Scientist: The target is bacterial large ribosomal subunit protein uL23: MDARDILIRPLITERTTELMAEGKYVFVVAKAANKIEISKAVSDIFKVKVESVNTVNVLGKVKRMGRSIGKRSDYKKAIVKLAAGETIEFFEA

The starting antibody Fv, with its heavy chain (HC) and light chain (LC) each numbered sequentially, is: VH: EVQLVESGGGLVQPGGSLRLSCAASGFTLSKYNIHWVRQAPGKGLEWVAVINERLGAIAYADSVKGRFTISADTSKNTAYLQMNSLRAEDTAVYYCARESDDSPGALGYWGQGTLVTVSS VL: DIQMTQSPSSLSASVGDRVTITCRASQDNNDNLAWYQQKPGKAPKLLIYSASTLQSGVPSRFSGSGSGTDFTLTISSLQPEDFATYYCQQSWISRLTFGQGTKVEIK

Predicted complex (target, then binder):
């Protein structure tokens, strides 16, 4: 799986911004991606050393969509810890 | 085929501003790391900035941080470099470049460059 | 903060010569090193990536070697079209750093 297809978007919230101070960065990732693939994708795209990756599968909530009932897509997030001294800089949304 | 075309260079006085454009074709710009690299007349290559629009990531060379802003417009498949508080030492040909598919961090695709001259 | 130092700054050579250019990085960065060729008035052209991998379409007389902090670009038999300036480049935390360049001139 291509690195540019593994990382979908950064997950930037007040909580995940606090994690950046600990060297941890959170991304929404492809559901099929494993920890090894995610680690390589982060290293390739940002040119950083990855210390560890933890993943969480987040279930989509059921939502009424007009006259039908739908479910938002499940997604996978990855918490990526970089080696000491390594950072990723994001621009403001 | 992958192409990058820079535009927006010209003559500007010190303290002035200029916006460069990098129009991309043959690929989705927001998917890739897009760089600006400059070269002063008779001098070597100097990296300026990078953007990954989809991942919201940026970085700048120390020499331009606080004065230059890199951005992109996905609907136009175009990256931009907004240059403010220009100095004589910013005089250079400015290239935009895309990283190679096979070797992230290596610049496999380059535009033709656009000349920026900062002179009284 | 990675700094790149190329050696020599310039050299003169004849067609057919073996040419060696070296690049030293201030720190080891997993051999994320590229070499570029630039002719006057043109954009740089990627030759070598990952220290030793030849870019598609680049003649096999070009080769890269080295690891850690010391890297070498070799042109096994210099051709008329190889007179140009050569740059090494590394990347770290999304930043790129170029060496100062090596000009290869006709003797």

Where do they meet?

Colleague: The site spans the target's helical residues A3 to D5 and D44 to F46, strand residues I8 to P10 and E89 to F91, and nearby loops bearing K47 and E86. Every structure here is modeled, and every verdict on binding is a prediction rather than a measurement. Each mutant is compared with the template, the best design so far.

Scientist: Take HC I58L+P104N. In CDR-H2, I58 makes a backbone hydrogen bond with target E89 and rests against E89 and F91. In CDR-H3, P104 touches target D44. What happens?

Colleague: The calculation favors this mutant, and it becomes the template. HC L58 keeps the backbone bond and the F91 contact, while N104 only grazes target D44 and K47. HC D102 also ends up near the like charges of target D2 and D44, so the contacts don't explain the gain.

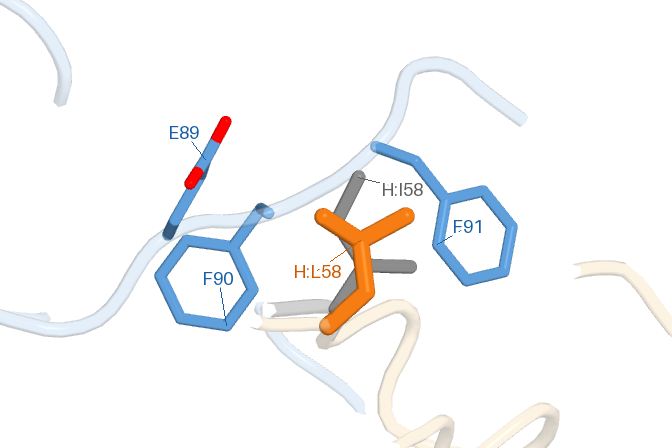
HC I58L beside target E89, F90 and F91, with the old side chain gray, the new one orange and target residues blue. Throughout, dashed lines are the polar contacts of just the one model drawn; the description keeps to bonds found in a majority of the models.

Scientist: What about LC W92A+I93D, in CDR-L3? W92 hydrogen-bonds to target E86, and I93 lies against V48 and E86 while bonding to K47, backbone to backbone.

Colleague: It is far less likely to bind, by the model. Both new residues merely brush target K47, and LC S94 loses its backbone pairing with target F46. Removing a large ring and placing an acid near E86 probably loosens the loop, though the two effects can't be separated.

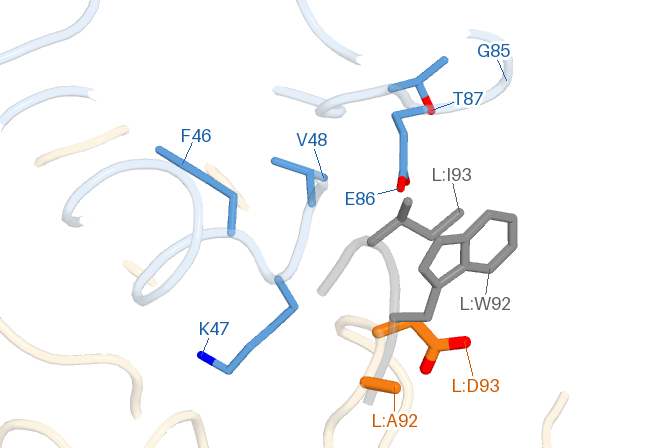
LC W92A+I93D near target F46, K47, V48 and E86.

Scientist: And HC Y32T+N52L? Y32 in CDR-H1 leans on target R4, and N52 in CDR-H2 lightly touches target I45 and F91.

Colleague: That pair is strongly disfavored by the calculation, which finds no reliable placement for the antibody. Threonine may be too short to support R4, or N52 may help shape its loop, but there are no new contacts to judge by.

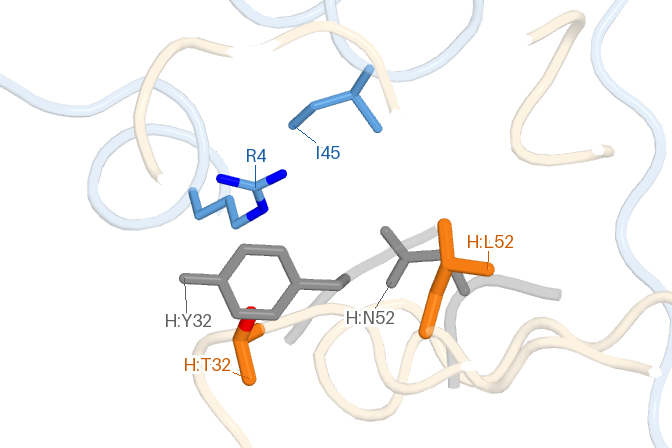
HC Y32T+N52L with target R4 and I45.

Scientist: How does HC A57L+LC I93K fare? A57 touches target F46, and I93 has its contacts with target K47, V48 and E86.

Colleague: The model rates it about level, so the template stays. HC L57 still meets F46. LC K93 keeps the K47 backbone bond and adds hydrogen bonds to target T87 and the G85 backbone, but HC L58 loses its bond to target E89. Gains and losses may cancel.

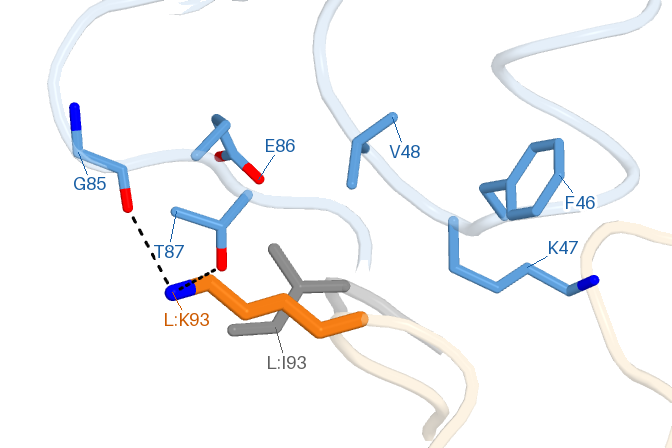
LC I93K among target K47, G85, E86 and T87.

Scientist: Then HC L58T+LC I93M? Each old residue makes a backbone bond, L58 with target E89 and I93 with target K47, and they cover F91 and V48 respectively.

Colleague: Binding is far less likely, by the model, and the arrangement of the complex is uncertain. A small polar threonine may cover F91 poorly, but methionine could be responsible too.

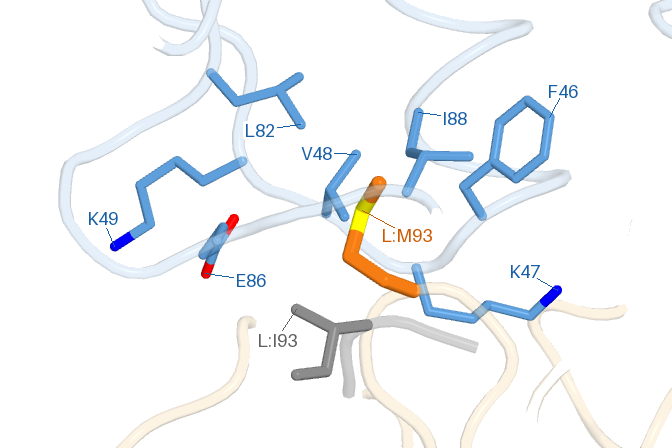
LC I93M, laid onto the earlier design's pose, near target K47, V48 and E86.

Scientist: Consider HC D101P+LC S94P. D101 forms a salt bridge with target R4, and S94 hydrogen-bonds to the backbone of target F46.

Colleague: The calculation disfavors it heavily. HC P101 hardly reaches R4, and LC P94 sits against target K47 without the F46 bonds. LC W92 also lets go of target E86, and LC I93 loses its K47 bond. Proline has no amide hydrogen and restricts the backbone, which plausibly disrupts CDR-L3 on top of the lost salt bridge.

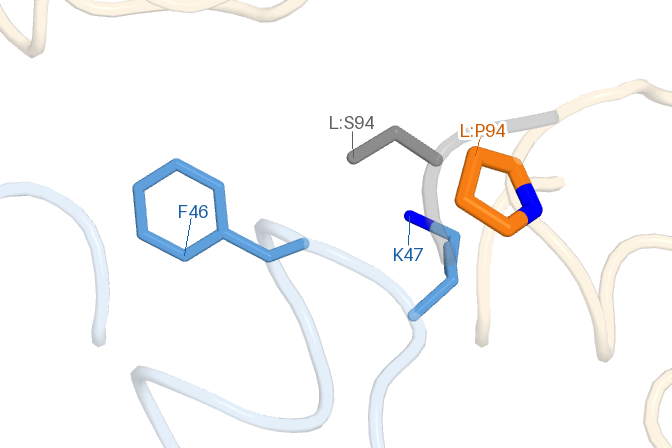
LC S94P beside target F46 and K47.

Scientist: What of HC G56L+N104F+G105N? G56 makes a backbone bond with target F91. N104 grazes target D44 and K47, and G105 grazes K47.

Colleague: This mutant is more likely to bind, by the model, and all three edits enter the template. HC L56 keeps the backbone bond and covers target P10, F91 and A93. HC F104 nestles among target A3, R4, D44 and I45, its backbone bonding to K47, and HC N105 rests against K47. Meanwhile HC E99 switches its salt bridge from K47 to R4, and HC D102 leaves the target's acids. Burying more nonpolar surface at two spots probably helps, though no edit is isolated.

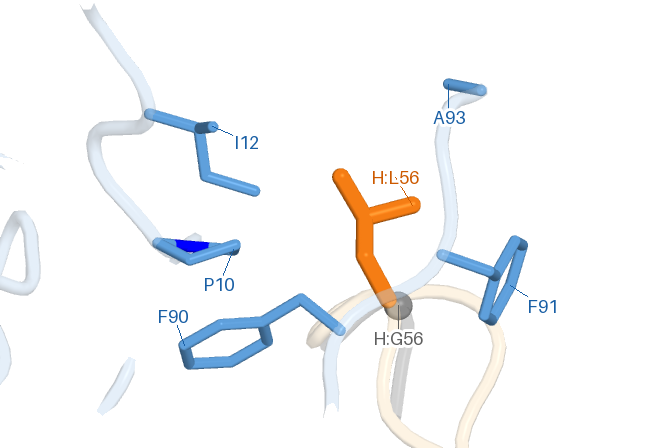
HC G56L near target P10, F91 and A93.

Scientist: How about HC R54H+LC S91T? R54 hydrogen-bonds to the backbone of target R4, L7 and I8, and S91 touches target K47.

Colleague: It is disfavored by the calculation. HC H54 retains only the I8 bond, and LC T91 scarcely meets K47. LC W92 and S94 also lose their hydrogen bonds to target E86 and F46. Histidine seems to lack arginine's reach and multiple donors, but the light chain's losses may matter as much.

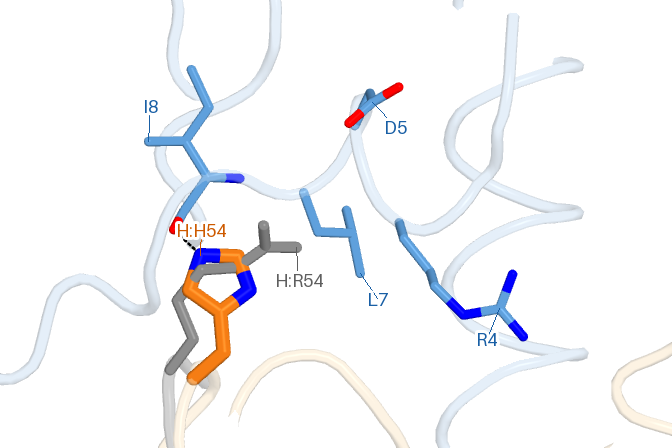
HC R54H with target R4, L7 and I8.

Scientist: And HC L55N+LC S94A? L55 sits among target L7, R9, I45 and F46, while S94 bonds to the F46 backbone.

Colleague: The model makes binding much less likely and cannot settle on a pose. Asparagine would put a polar amide into a largely greasy patch, and alanine lacks serine's hydroxyl. Either could account for it.

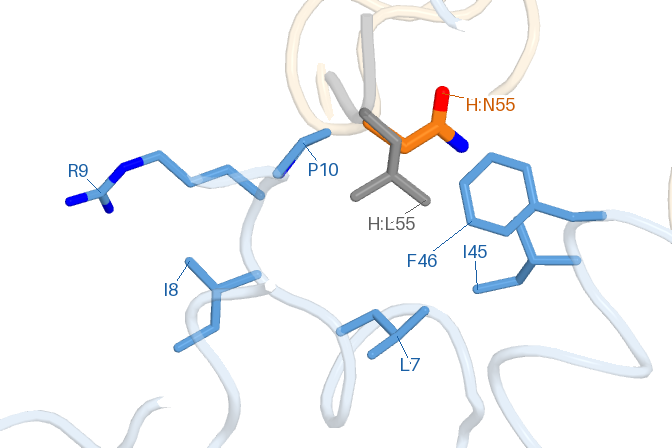
HC L55N among target L7, R9, I45 and F46.

Scientist: Take HC K31R+LC W92Y. K31 in CDR-H1 has a salt bridge with target D5, and W92 a hydrogen bond with target E86.

Colleague: These edits are favored by the calculation, and both join the template. HC R31 bridges target D2 as well as D5 and lies along R4. LC Y92 both bonds to E86 and rests against it. Arginine's broad charged tip probably suits the paired acids, and tyrosine still offers a ring with a donor. Their separate shares are unknown.

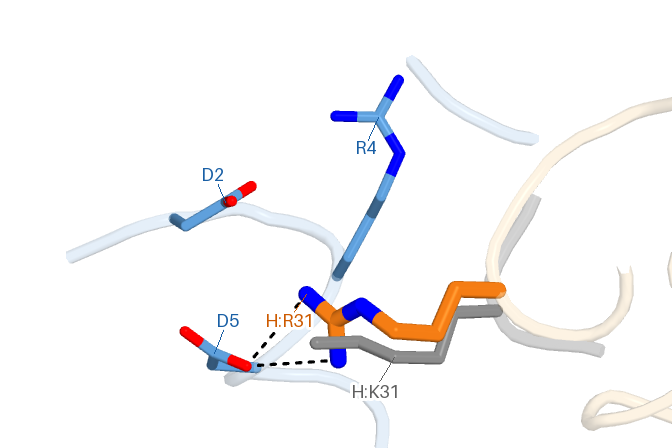
HC K31R beside target D2, R4 and D5.

Scientist: What does HC N105S+LC I93V do? N105 lies against target K47, and I93 bonds to that residue's backbone while touching V48 and E86.

Colleague: By the model, binding is about equally likely, and the template is unchanged. LC V93 reproduces the isoleucine's contacts, as a similar branched side chain might. HC S105 has little contact with K47, which suggests that asparagine's contribution there is modest.

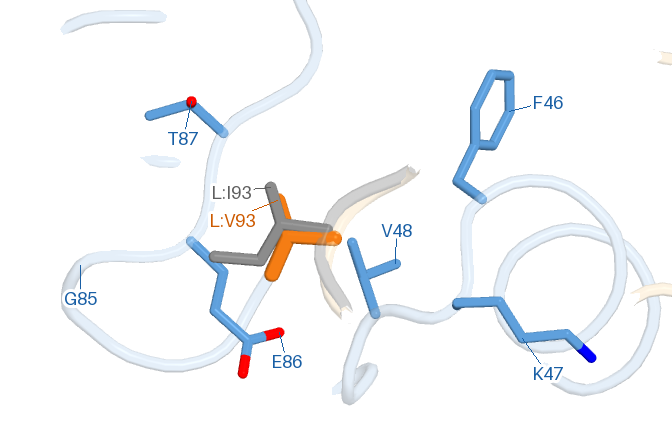
LC I93V near target K47, V48 and E86.

Scientist: Then HC N33G+L58I+N105S? N33 hydrogen-bonds to the backbone of target I45, L58 meets target E89 and F91, and N105 touches target K47.

Colleague: This one is less likely to bind, by the model. HC G33 makes no lasting contact, I58 keeps leucine's contacts, and S105 only skims K47. Since N105S also appears in a neutral mutant, the lost I45 bond is the leading suspect, although going back to isoleucine may cost something too.

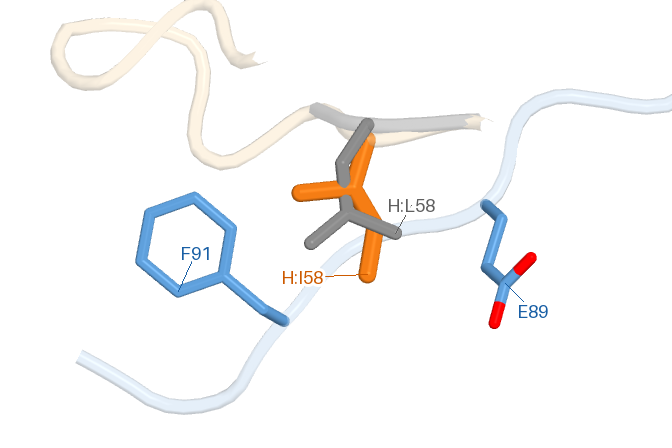
HC L58I with target E89 and F91.

Scientist: How does HC L56G+F104H+LC I93K turn out? L56 covers target P10, F91 and A93, F104 contacts target A3, R4, D44 and I45, and I93 touches target V48 and E86.

Colleague: The calculation disfavors it by a wide margin. HC G56 keeps only its backbone bond, HC H104 loses A3, and LC K93 loses V48. LC Y92 also comes away from E86. I93K is tolerated in an earlier pairing, so reduced nonpolar burial at HC 56 and 104 is the likelier cause.

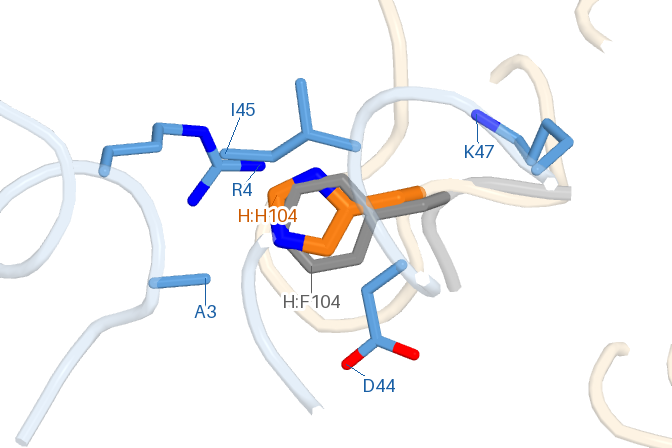
HC F104H among target A3, R4, D44 and I45.

Scientist: What about HC F104D+N105S+LC S94R? F104 occupies the spot between target A3 and I45, N105 touches target K47, and S94 bonds to the target F46 backbone.

Colleague: It is far less likely to bind, by the model, with no trustworthy pose. Aspartate would replace a nonpolar ring with a negative charge beside target D44. Arginine at LC 94 might be too bulky, and might repel K47.

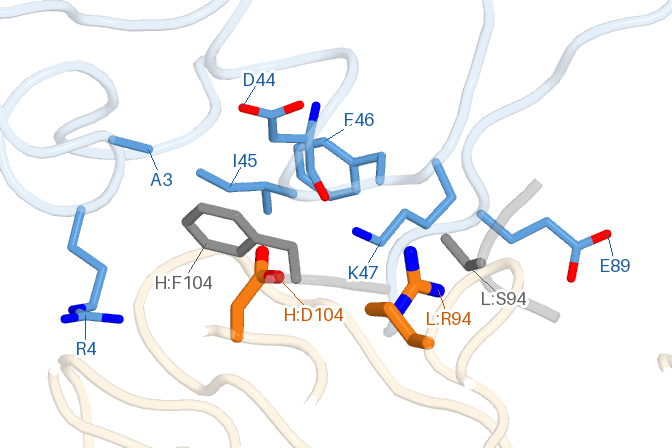
HC F104D+LC S94R near target R4, D44, F46 and K47.

Scientist: And HC E99Y+F104I? E99 forms a salt bridge with target R4, which F104 also touches, along with A3, D44 and I45.

Colleague: Those edits are sharply disfavored by the calculation. HC Y99 lies against R4 but cannot pair with its charge. HC I104 keeps D44, I45 and the K47 bond, yet misses A3 and R4. Both edits take something from R4, which may explain the size of the drop.

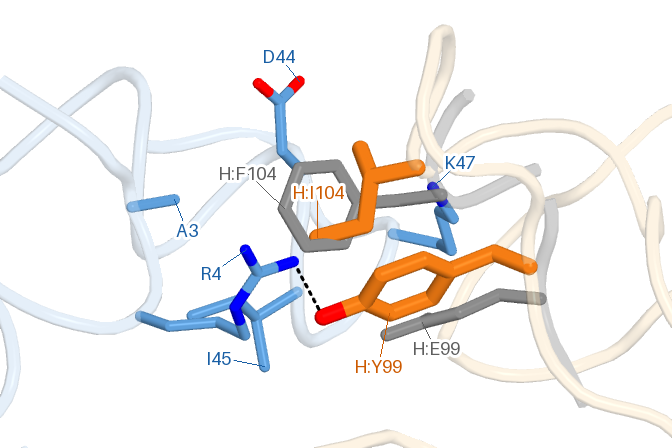
HC E99Y+F104I with target A3, R4, D44 and I45.

Scientist: Consider HC L58V+LC D28Y. L58 has its backbone bond to target E89 and its contacts with E89 and F91, while D28 in CDR-L1 has no stable contact with the target.

Colleague: The calculation neither favors nor disfavors it appreciably, so the template stands. HC V58 keeps the same contacts, and LC Y28 stays clear of the target. LC Y92 loses target E86 and LC I93 loses V48 at no evident cost, so those contacts may be dispensable here.

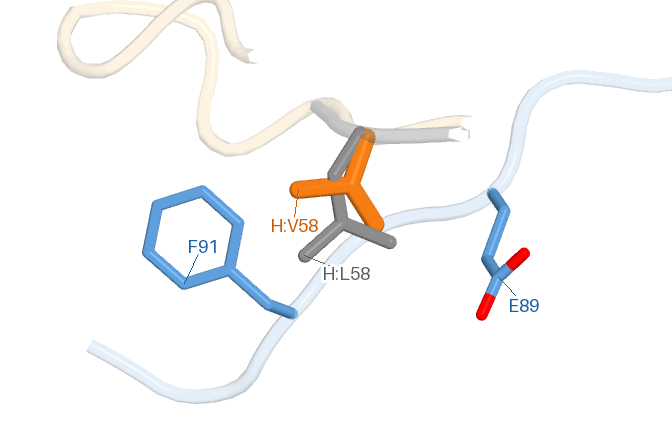
HC L58V beside target E89 and F91.

Scientist: Which design comes out best overall?

Colleague: The one carrying HC K31R+G56L+I58L+P104F+G105N and LC W92Y. By the model it is far more likely to bind than the start, and its interface is predicted with confidence. Its sequence is: VH: EVQLVESGGGLVQPGGSLRLSCAASGFTLSRYNIHWVRQAPGKGLEWVAVINERLLALAYADSVKGRFTISADTSKNTAYLQMNSLRAEDTAVYYCARESDDSFNALGYWGQGTLVTVSS VL: DIQMTQSPSSLSASVGDRVTITCRASQDNNDNLAWYQQKPGKAPKLLIYSASTLQSGVPSRFSGSGSGTDFTLTISSLQPEDFATYYCQQSYISRLTFGQGTKVEIK

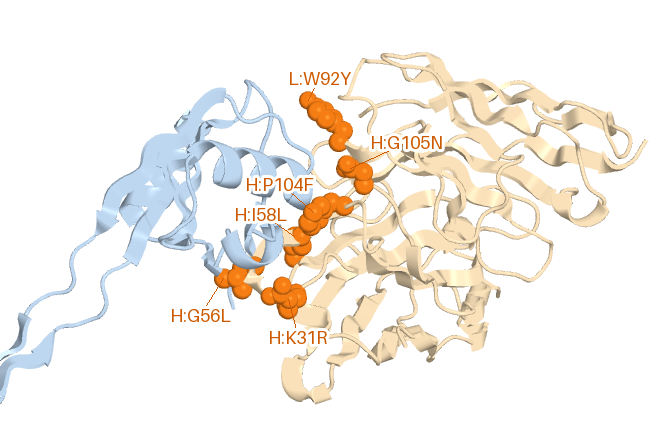
The whole final complex, with the target pale blue, the binder pale orange and side chains that differ from the start as orange spheres.

Scientist: So what does this target want from a binder?

Colleague: The predictions favor nonpolar cover, with the caveat that the edits always come in groups. That means leucine at HC 55 against target L7, I45 and F46, leucine at HC 56 over P10 and F91, and phenylalanine at HC 104 between A3 and I45. Leucine or valine suits HC 58, and isoleucine or valine suits LC 93.

They also favor matched charges, with HC R31 facing target D2 and D5 and HC E99 facing R4. The target's exposed backbone is best met by hydrogen bonds from HC N33 and R54 and the main chain of HC 56 and 58 and LC 93 and 94. Rings at HC 32 and LC 92 and serine at LC 94 appear worth keeping.

What the predictions disfavor are mutants that shrink the nonpolar anchors or make them polar, put acids beside target D44 or E86, strip R4 of its partners, or place proline where the backbone needs to donate a hydrogen bond.